Shaping a nanobody against a scallop phosphatase

A surface that mixes oily and charged side chains asks two things of a binder: it must cover the nonpolar parts, and it must compensate any polar group that it takes away from water. This site has that mixture, with aromatic rings lying near acidic and basic residues. It belongs to dual specificity protein phosphatase 23-like isoform X2 from Pectinidae, the scallop family.

Target sequence: MSSPSLLLFVCLFSTTVGDALKSKMPKNFSWVVDSQVCAMGFPGSPENMLYLLENNVRYLVSLTAERQPSVSDFPEITVLPITVLDFTPPTLEQIDQCLDIIDKALQEGKAAGLHCAHGKGRTGTVLACYFIREFCMEPQRALDQIRMYRPGSVETKEQEEVIFEYANYVKEKHKQDCENK

Starting nanobody: QVQLQESGGGTVQPGGSLKLSCSAAPEITKRVLFMGWFRQAPGQEREFVAGIELLFGGPYYADSVKGRFTISRDNAMNAVYLQMNSVKAEDTAVYYCAAGRRVRGRGSAENVNYWGQGTQVTVSS

In silico complex, binder last:
Amino acid sequence: MSSPSLLLFVCLFSTTVGDALKSKMPKNFSWVVDSQVCAMGFPGSPENMLYLLENNVRYLVSLTAERQPSVSDFPEITVLPITVLDFTPPTLEQIDQCLDIIDKALQEGKAAGLHCAHGKGRTGTVLACYFIREFCMEPQRALDQIRMYRPGSVETKEQEEVIFEYANYVKEKHKQDCENK
Amino acid sequence: QVQLQESGGGTVQPGGSLKLSCSAAPEITKRVLFMGWFRQAPGQEREFVAGIELLFGGPYYADSVKGRFTISRDNAMNAVYLQMNSVKAEDTAVYYCAAGRRVRGRGSAENVNYWGQGTQVTVSS
Repeated sequence: MSSPSLLLFVCLFSTTVGDALKSKMPKNFSWVVDSQVCAMGFPGSPENMLYLLENNVRYLVSLTAERQPSVSDFPEITVLPITVLDFTPPTLEQIDQCLDIIDKALQEGKAAGLHCAHGKGRTGTVLACYFIREFCMEPQRALDQIRMYRPGSVETKEQEEVIFEYANYVKEKHKQDCENK
Repeated sequence: QVQLQESGGGTVQPGGSLKLSCSAAPEITKRVLFMGWFRQAPGQEREFVAGIELLFGGPYYADSVKGRFTISRDNAMNAVYLQMNSVKAEDTAVYYCAAGRRVRGRGSAENVNYWGQGTQVTVSS
């Protein structure tokens, strides 16, 4: 498969698989649930992908409509496009899709990441909804929490509004999953 | 190997007190979002007793134990504790330490990812 001459040339060109790359944290990267769920701006480089792989981020929800990250050299990372126009809210169905991807990653013992262009508006909106669904938060608390963790999150009034819509949308499941009775 | 380890079970008189401990392997505490206790009396299904959310929330309790049991944690020791006060005959059960990766549904045994081996609590005169 790989040839001996490729291995020989690596010292000269720094192109050995894995050994030539140094991982680099994507811009605006942080964990919102440690070792499980992270957020970031657009991860545009192979060094960014290596960082994700090293941190067990095997599912990456890509919210950018305007461009997609390249992961051809990293088949271990599954990129799932759920594209949302910049400065607009995701739909309730798109939020469900994003949260289901997080569920799948965690069920497999892997971490999930979400990104948009800057990791603030679209990404923050989805993650506030994750706090509502997974951590039983009221929508205002979820909004405040993501903004505390990631300053500048949820950039438009329409993005804020969909967080409150989402809370209403999941209201019956929230009662069953979160209330002691 | 051993992911959750209970201790502190035993025999106690009605109205008395007992403290259960559960220690967790460090790799487990990095992955879980709640720890807590379920119990199983003979011929019964496992039922939720008390839990503690590890990230955003705190203690939560089954109605049957509210005001009598207190759950607490020690992050330095990777441990949770169940202080059982004013115990009743119906508290007799095997108590299982439990930990899970999800906060929603945390009162259901179906959402527990890690179980301890159990420790017997017997309330008798």

Every structure and binding outcome here was computed, and none was measured. Residues are numbered sequentially along each chain, not by an antibody scheme. Each variant was made from the parent, meaning the best design so far, and compared with it.

In the starting model, the binder's CDR2 laid Leu55 and Phe56 against a largely nonpolar patch around the target's Phe135, which Leu33 of CDR1 also touched. In CDR3, Arg102 and Arg104 formed salt bridges with the target's acidic side chains.

The first variant, Phe56→Tyr, was predicted to impair binding. The phenylalanine had packed against the target's Phe131, Phe135, Met137, Gln145 and Tyr149. Tyrosine gained a hydrogen bond to Tyr149 but lost Phe131 and Gln145, suggesting that the added hydroxyl cost more in fit than it returned.

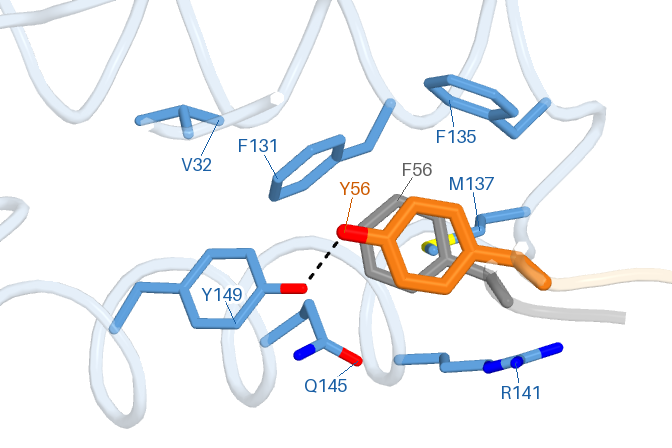
Phe56→Tyr near the target's Phe131, Phe135 and Tyr149, with the old side chain gray, the new one orange and target residues blue. Here and below, any dashes link polar atoms that lie close in one sampled model; the text goes by what most predictions agree on, which may be fewer bonds.

Pairing Arg102→Asn with Val103→Lys in CDR3 gave a large predicted loss. Arg102 had bridged to the target's Asp103 and Glu134, while the binder's Val103 rested on Phe135. The variant could not be placed reliably on the target. Removing a charge beside acids and adding one beside an aromatic ring are both plausible causes.

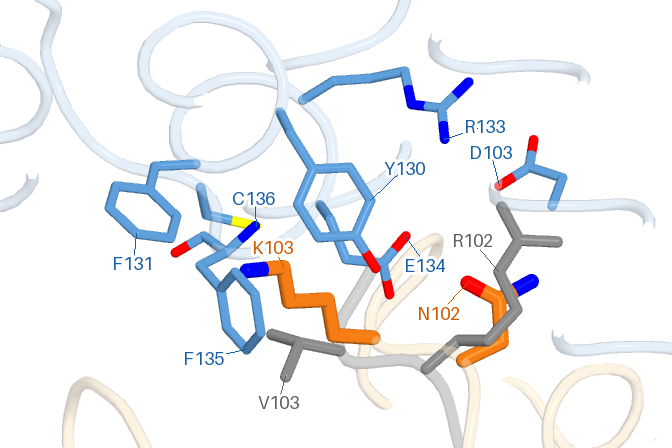
Arg102→Asn and Val103→Lys laid onto the parent's pose, near the target's Asp103, Glu134 and Phe135.

Leu33→Gly with Arg104→Gly was computed to be strongly unfavorable. These edits stripped away a leucine that touched the target's Phe135 and an arginine that paired with its Asp103, Glu134 and Asp177. No dependable pose emerged. Glycines may also have loosened the loops, and neither edit could be blamed alone.

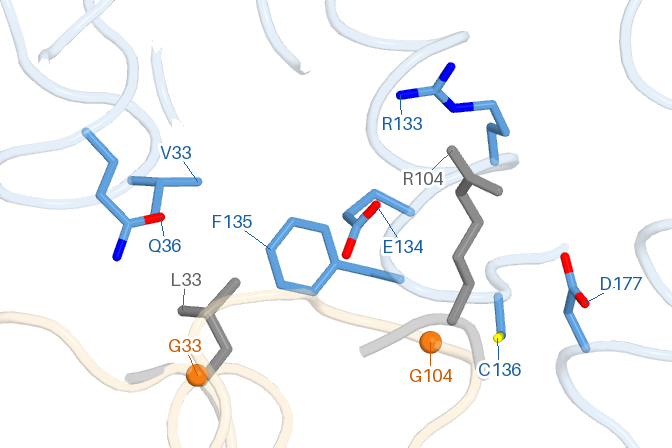
Leu33→Gly and Arg104→Gly laid onto the parent's pose, near the target's Glu134, Phe135 and Asp177.

With Phe56→His and Gly105→Arg, predicted affinity fell sharply. Histidine offered a smaller, more polar ring to the nonpolar patch, and arginine added bulk where the glycine backbone had hydrogen-bonded to the backbone of the target's Asp177. Either could have hurt, but the modelled complex was too uncertain to say.

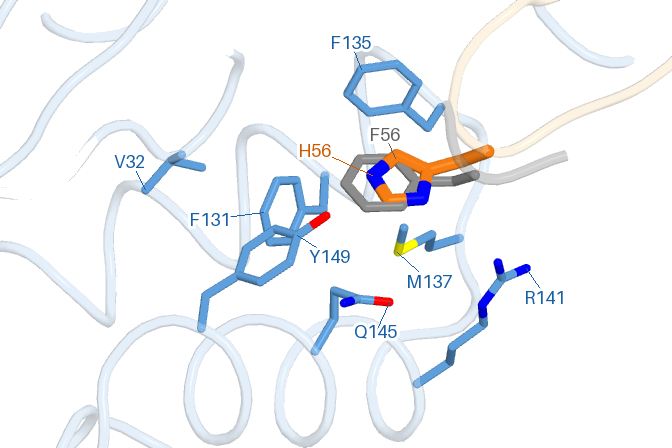
The Phe56→His edit, with the target's Phe131, Phe135, Met137 and Tyr149.

Gly107→Tyr in CDR3 was predicted to be beneficial. The glycine had no consistent partner, and the tyrosine only grazed the target's Gln176 and Asn180. Elsewhere, the binder's Glu53 met Phe135 and its Arg101 engaged Leu106 and Gln107, although Leu55 and Phe56 gave up some contacts. The tyrosine may have acted by reshaping the loop, since its own contacts explain little. This variant became the parent.

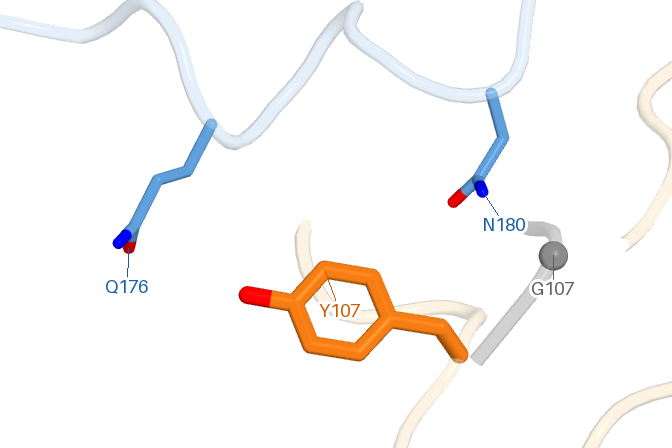
Gly107→Tyr beside the target's Gln176 and Asn180.

Arg101→His together with Arg104→Asn was predicted to impair binding severely. Arg101 had hydrogen-bonded to the backbone of the target's Gln107, and Arg104 had bridged to its Asp103 and Asp177. With no trustworthy pose, the loss of reach and positive charge was a likely explanation that could not be assigned to either position.

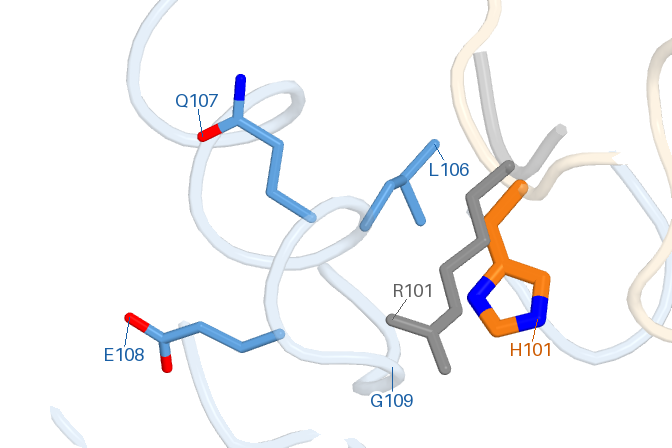
The Arg101→His edit laid onto the parent's pose, near the target's Leu106, Gln107 and Gly109.

Phe56→Pro, on its own, brought a large predicted loss and left the binding arrangement unresolved. Proline could hardly fill the space that the ring had occupied among the target's Phe131, Phe135, Met137 and Gln145, and it may also have bent CDR2 out of shape.

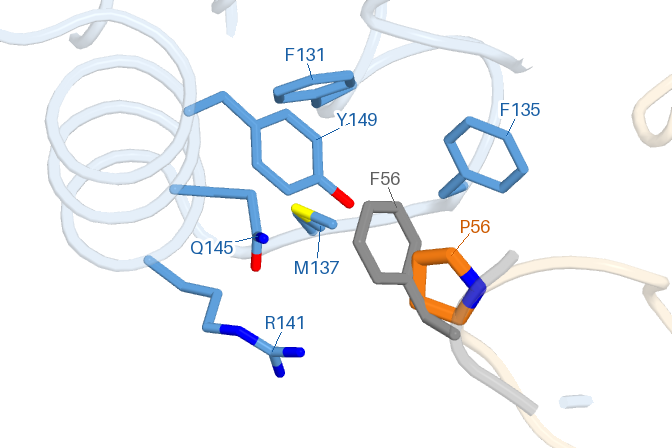
Phe56→Pro among the target's Phe131, Phe135, Met137 and Gln145.

Next door, Leu55→Phe was computed to be unfavorable. Leucine had touched the target's Phe135, whereas the ring lay against its Val33 and Asp34. The binder's Arg104 also lost its salt bridge to Asp103. The larger, stiffer side chain may have shifted how the nanobody sat.

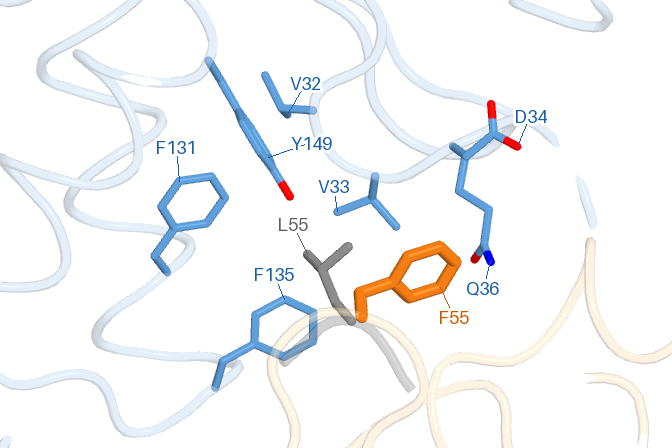
Leu55→Phe near the target's Val33, Asp34 and Phe135.

Predicted affinity rose with Leu55→Gln. Glutamine kept the leucine's contact with the target's Phe135 and added one with its Val33. The amide hydrogen-bonded to the target's Tyr149 and to the backbone of its Val32 and Asp34, while the binder's Phe56 regained Tyr149. A flexible chain with a polar tip apparently suited this edge of the patch, where it could satisfy groups that leucine and phenylalanine could not. The edit was carried forward.

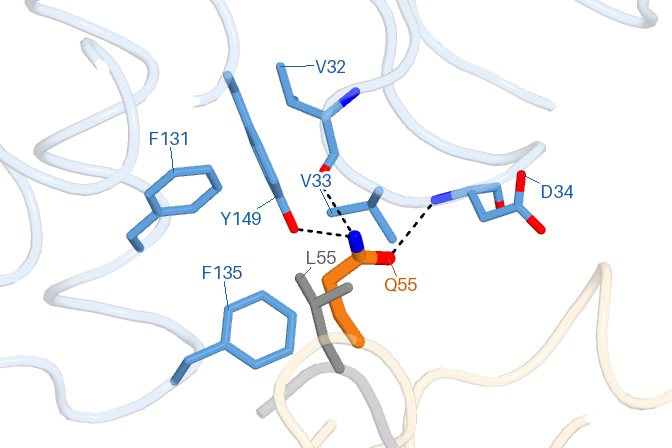
Leu55→Gln with the target's Val32, Val33, Asp34, Phe135 and Tyr149.

Ser108→Arg in CDR3 was predicted to be neutral. Neither side chain held a lasting contact with the target, and a new hydrogen bond from the binder's Arg106 to Asn180 brought no clear benefit. The parent stayed as it was.

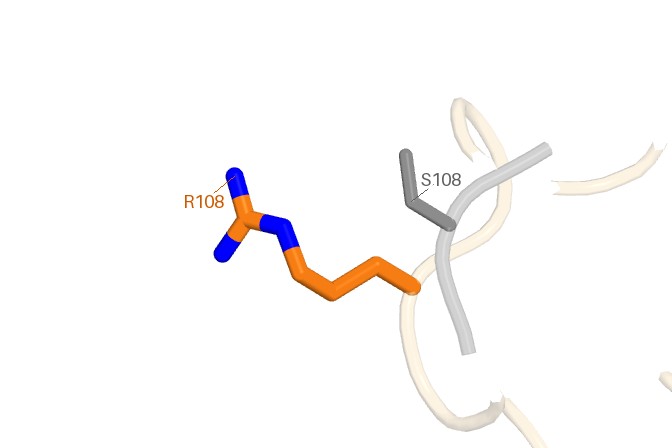
Ser108→Arg, with no target residue close enough to be drawn.

In CDR1, Leu33→Phe was predicted to be deleterious. The ring retained the leucine's contacts with the target's Leu106, Glu134 and Phe135 and reached its Val33 and Gln36 as well. However, the binder's Val32 lost a backbone hydrogen bond to Gln36, and Glu53 and Arg101 lost packing. The extra bulk probably displaced its neighbors.

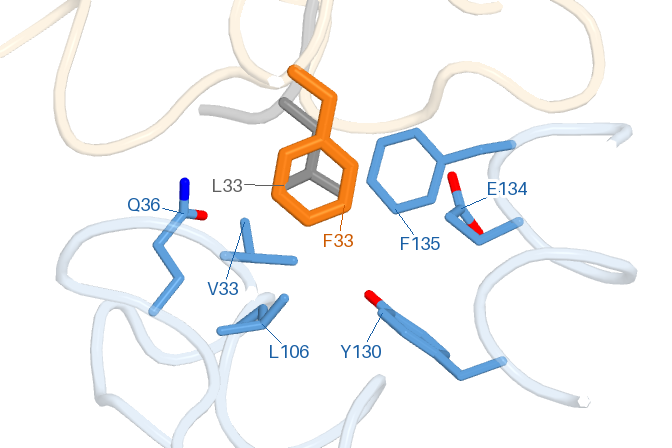
Leu33→Phe near the target's Gln36, Leu106, Glu134 and Phe135.

Combining Glu53→Asp in CDR2 with Ser108→Arg produced a predicted gain. Aspartate lay against the target's Phe135 as glutamate had, but Arg108 now formed a salt bridge with Asp177, and the binder's Arg106 engaged Cys178 and Asn180. Because Ser108→Arg alone had been neutral in the same parent, the shorter acid seemed to matter, perhaps by letting CDR3 settle closer to the target's tail. It was never tried alone, and both edits passed into the new parent.

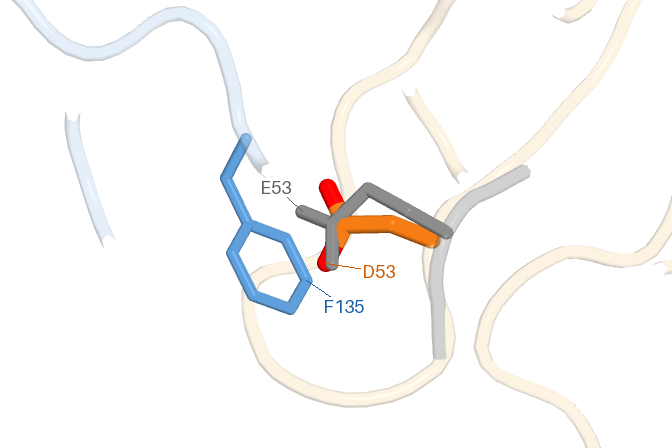
The Glu53→Asp edit beside the target's Phe135.

Phe56→Val with Tyr60→Met was computed to be highly unfavorable. Valine still reached the target's Phe135 and Met137 but not Phe131, Gln145 or Tyr149, and the binder's Gln55 lost its hydrogen bond to Tyr149. Methionine packed against Asn180, which the tyrosine had only brushed. An underfilled patch would agree with the other results at position 56, though the methionine may have contributed.

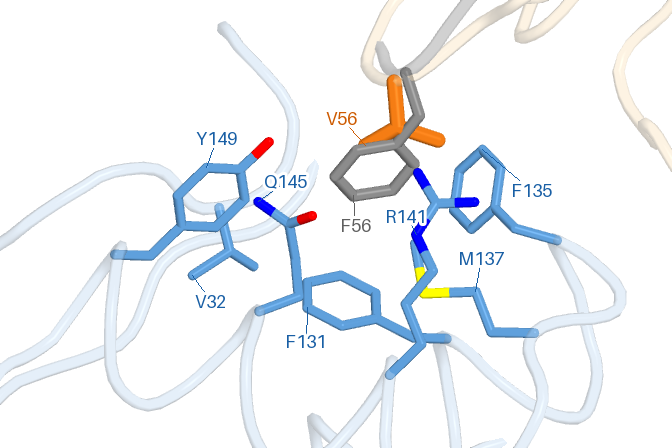
The Phe56→Val edit, with the target's Phe131, Phe135, Met137, Gln145 and Tyr149.

Predicted affinity fell with Arg104→Tyr. Tyrosine preserved the backbone hydrogen bonds to the target's Glu134 and the packing against Arg133 and Asp177, but it could not form the salt bridge to Asp177. The binder's Gly105 also lost its backbone bond to that residue. Positive charge thus appeared useful here, even with the target's Arg133 close by.

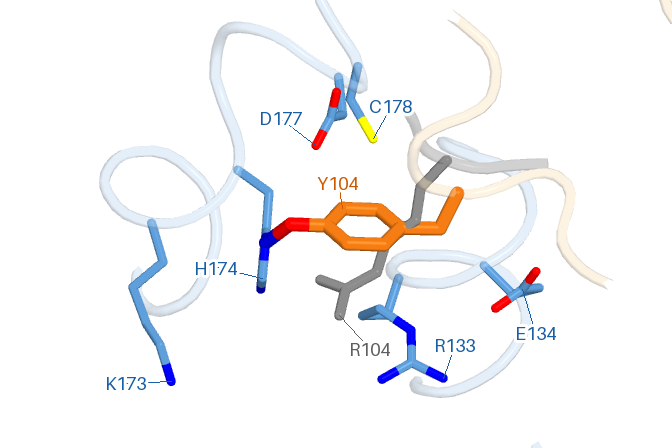
Arg104→Tyr near the target's Arg133, Glu134 and Asp177.

Arg31→Pro with Arg101→Asn was predicted to impair binding. Position 31 touched the target only lightly before and after, near Gln36, and asparagine exchanged the arginine's packing against the target's Gln107 for a hydrogen bond. The binder's Phe48 and Arg106 lost packing against the tail, while other contacts appeared. These small shifts did not clearly explain the result or single out either edit.

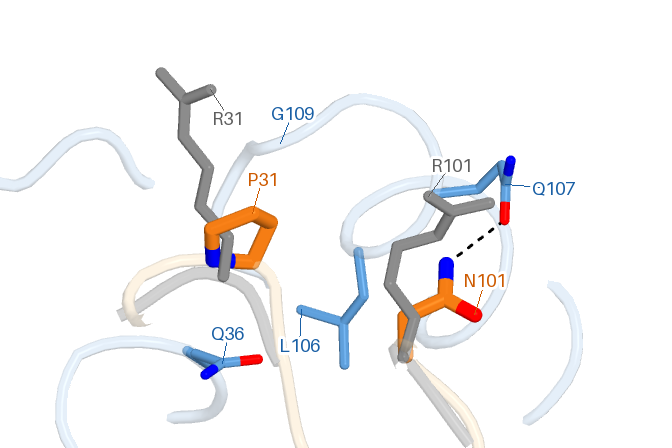
Arg31→Pro and Arg101→Asn near the target's Gln36, Leu106, Gln107 and Gly109.

The best design overall carried Glu53→Asp, Leu55→Gln, Gly107→Tyr and Ser108→Arg. Its predicted binding was far better than the starting nanobody's, and its interface was modelled with confidence. In that model, the binder's Tyr107 lay along the target's Glu179, Asn180 and Lys181.

Final sequence: QVQLQESGGGTVQPGGSLKLSCSAAPEITKRVLFMGWFRQAPGQEREFVAGIDLQFGGPYYADSVKGRFTISRDNAMNAVYLQMNSVKAEDTAVYYCAAGRRVRGRYRAENVNYWGQGTQVTVSS

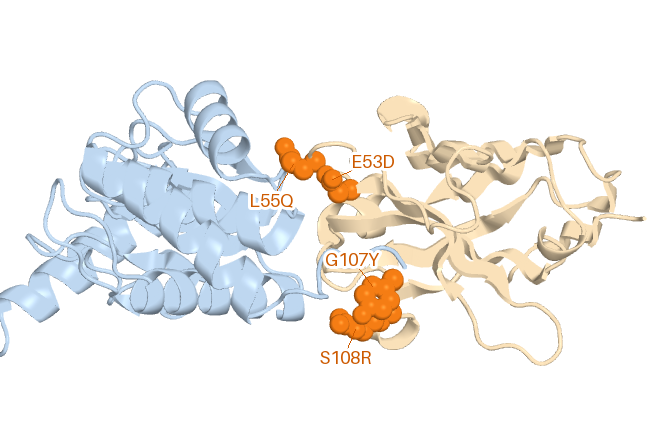
The final complex, with the target pale blue, the binder pale orange and the side chains that differ from the start as orange spheres.

For this target, the predictions favor a snug nonpolar center with well-matched polar edges. Phenylalanine at binder position 56 covers the patch formed by the target's Phe131, Phe135 and Met137, supported by Leu33 and Val103 on Phe135. Position 55 favors glutamine, whose amide reaches the target's backbone and Tyr149.

On the acidic side, the predictions favor keeping the binder's Arg102 against Asp103 and Glu134, and its Arg104 against Asp177, though only the latter was tested alone. Along the target's tail they favor tyrosine at binder position 107, and arginine at 108 when paired with aspartate at 53. They argue against shrinking Phe56 or making it more polar, putting phenylalanine at 33 or 55, and stripping positive charge from CDR3.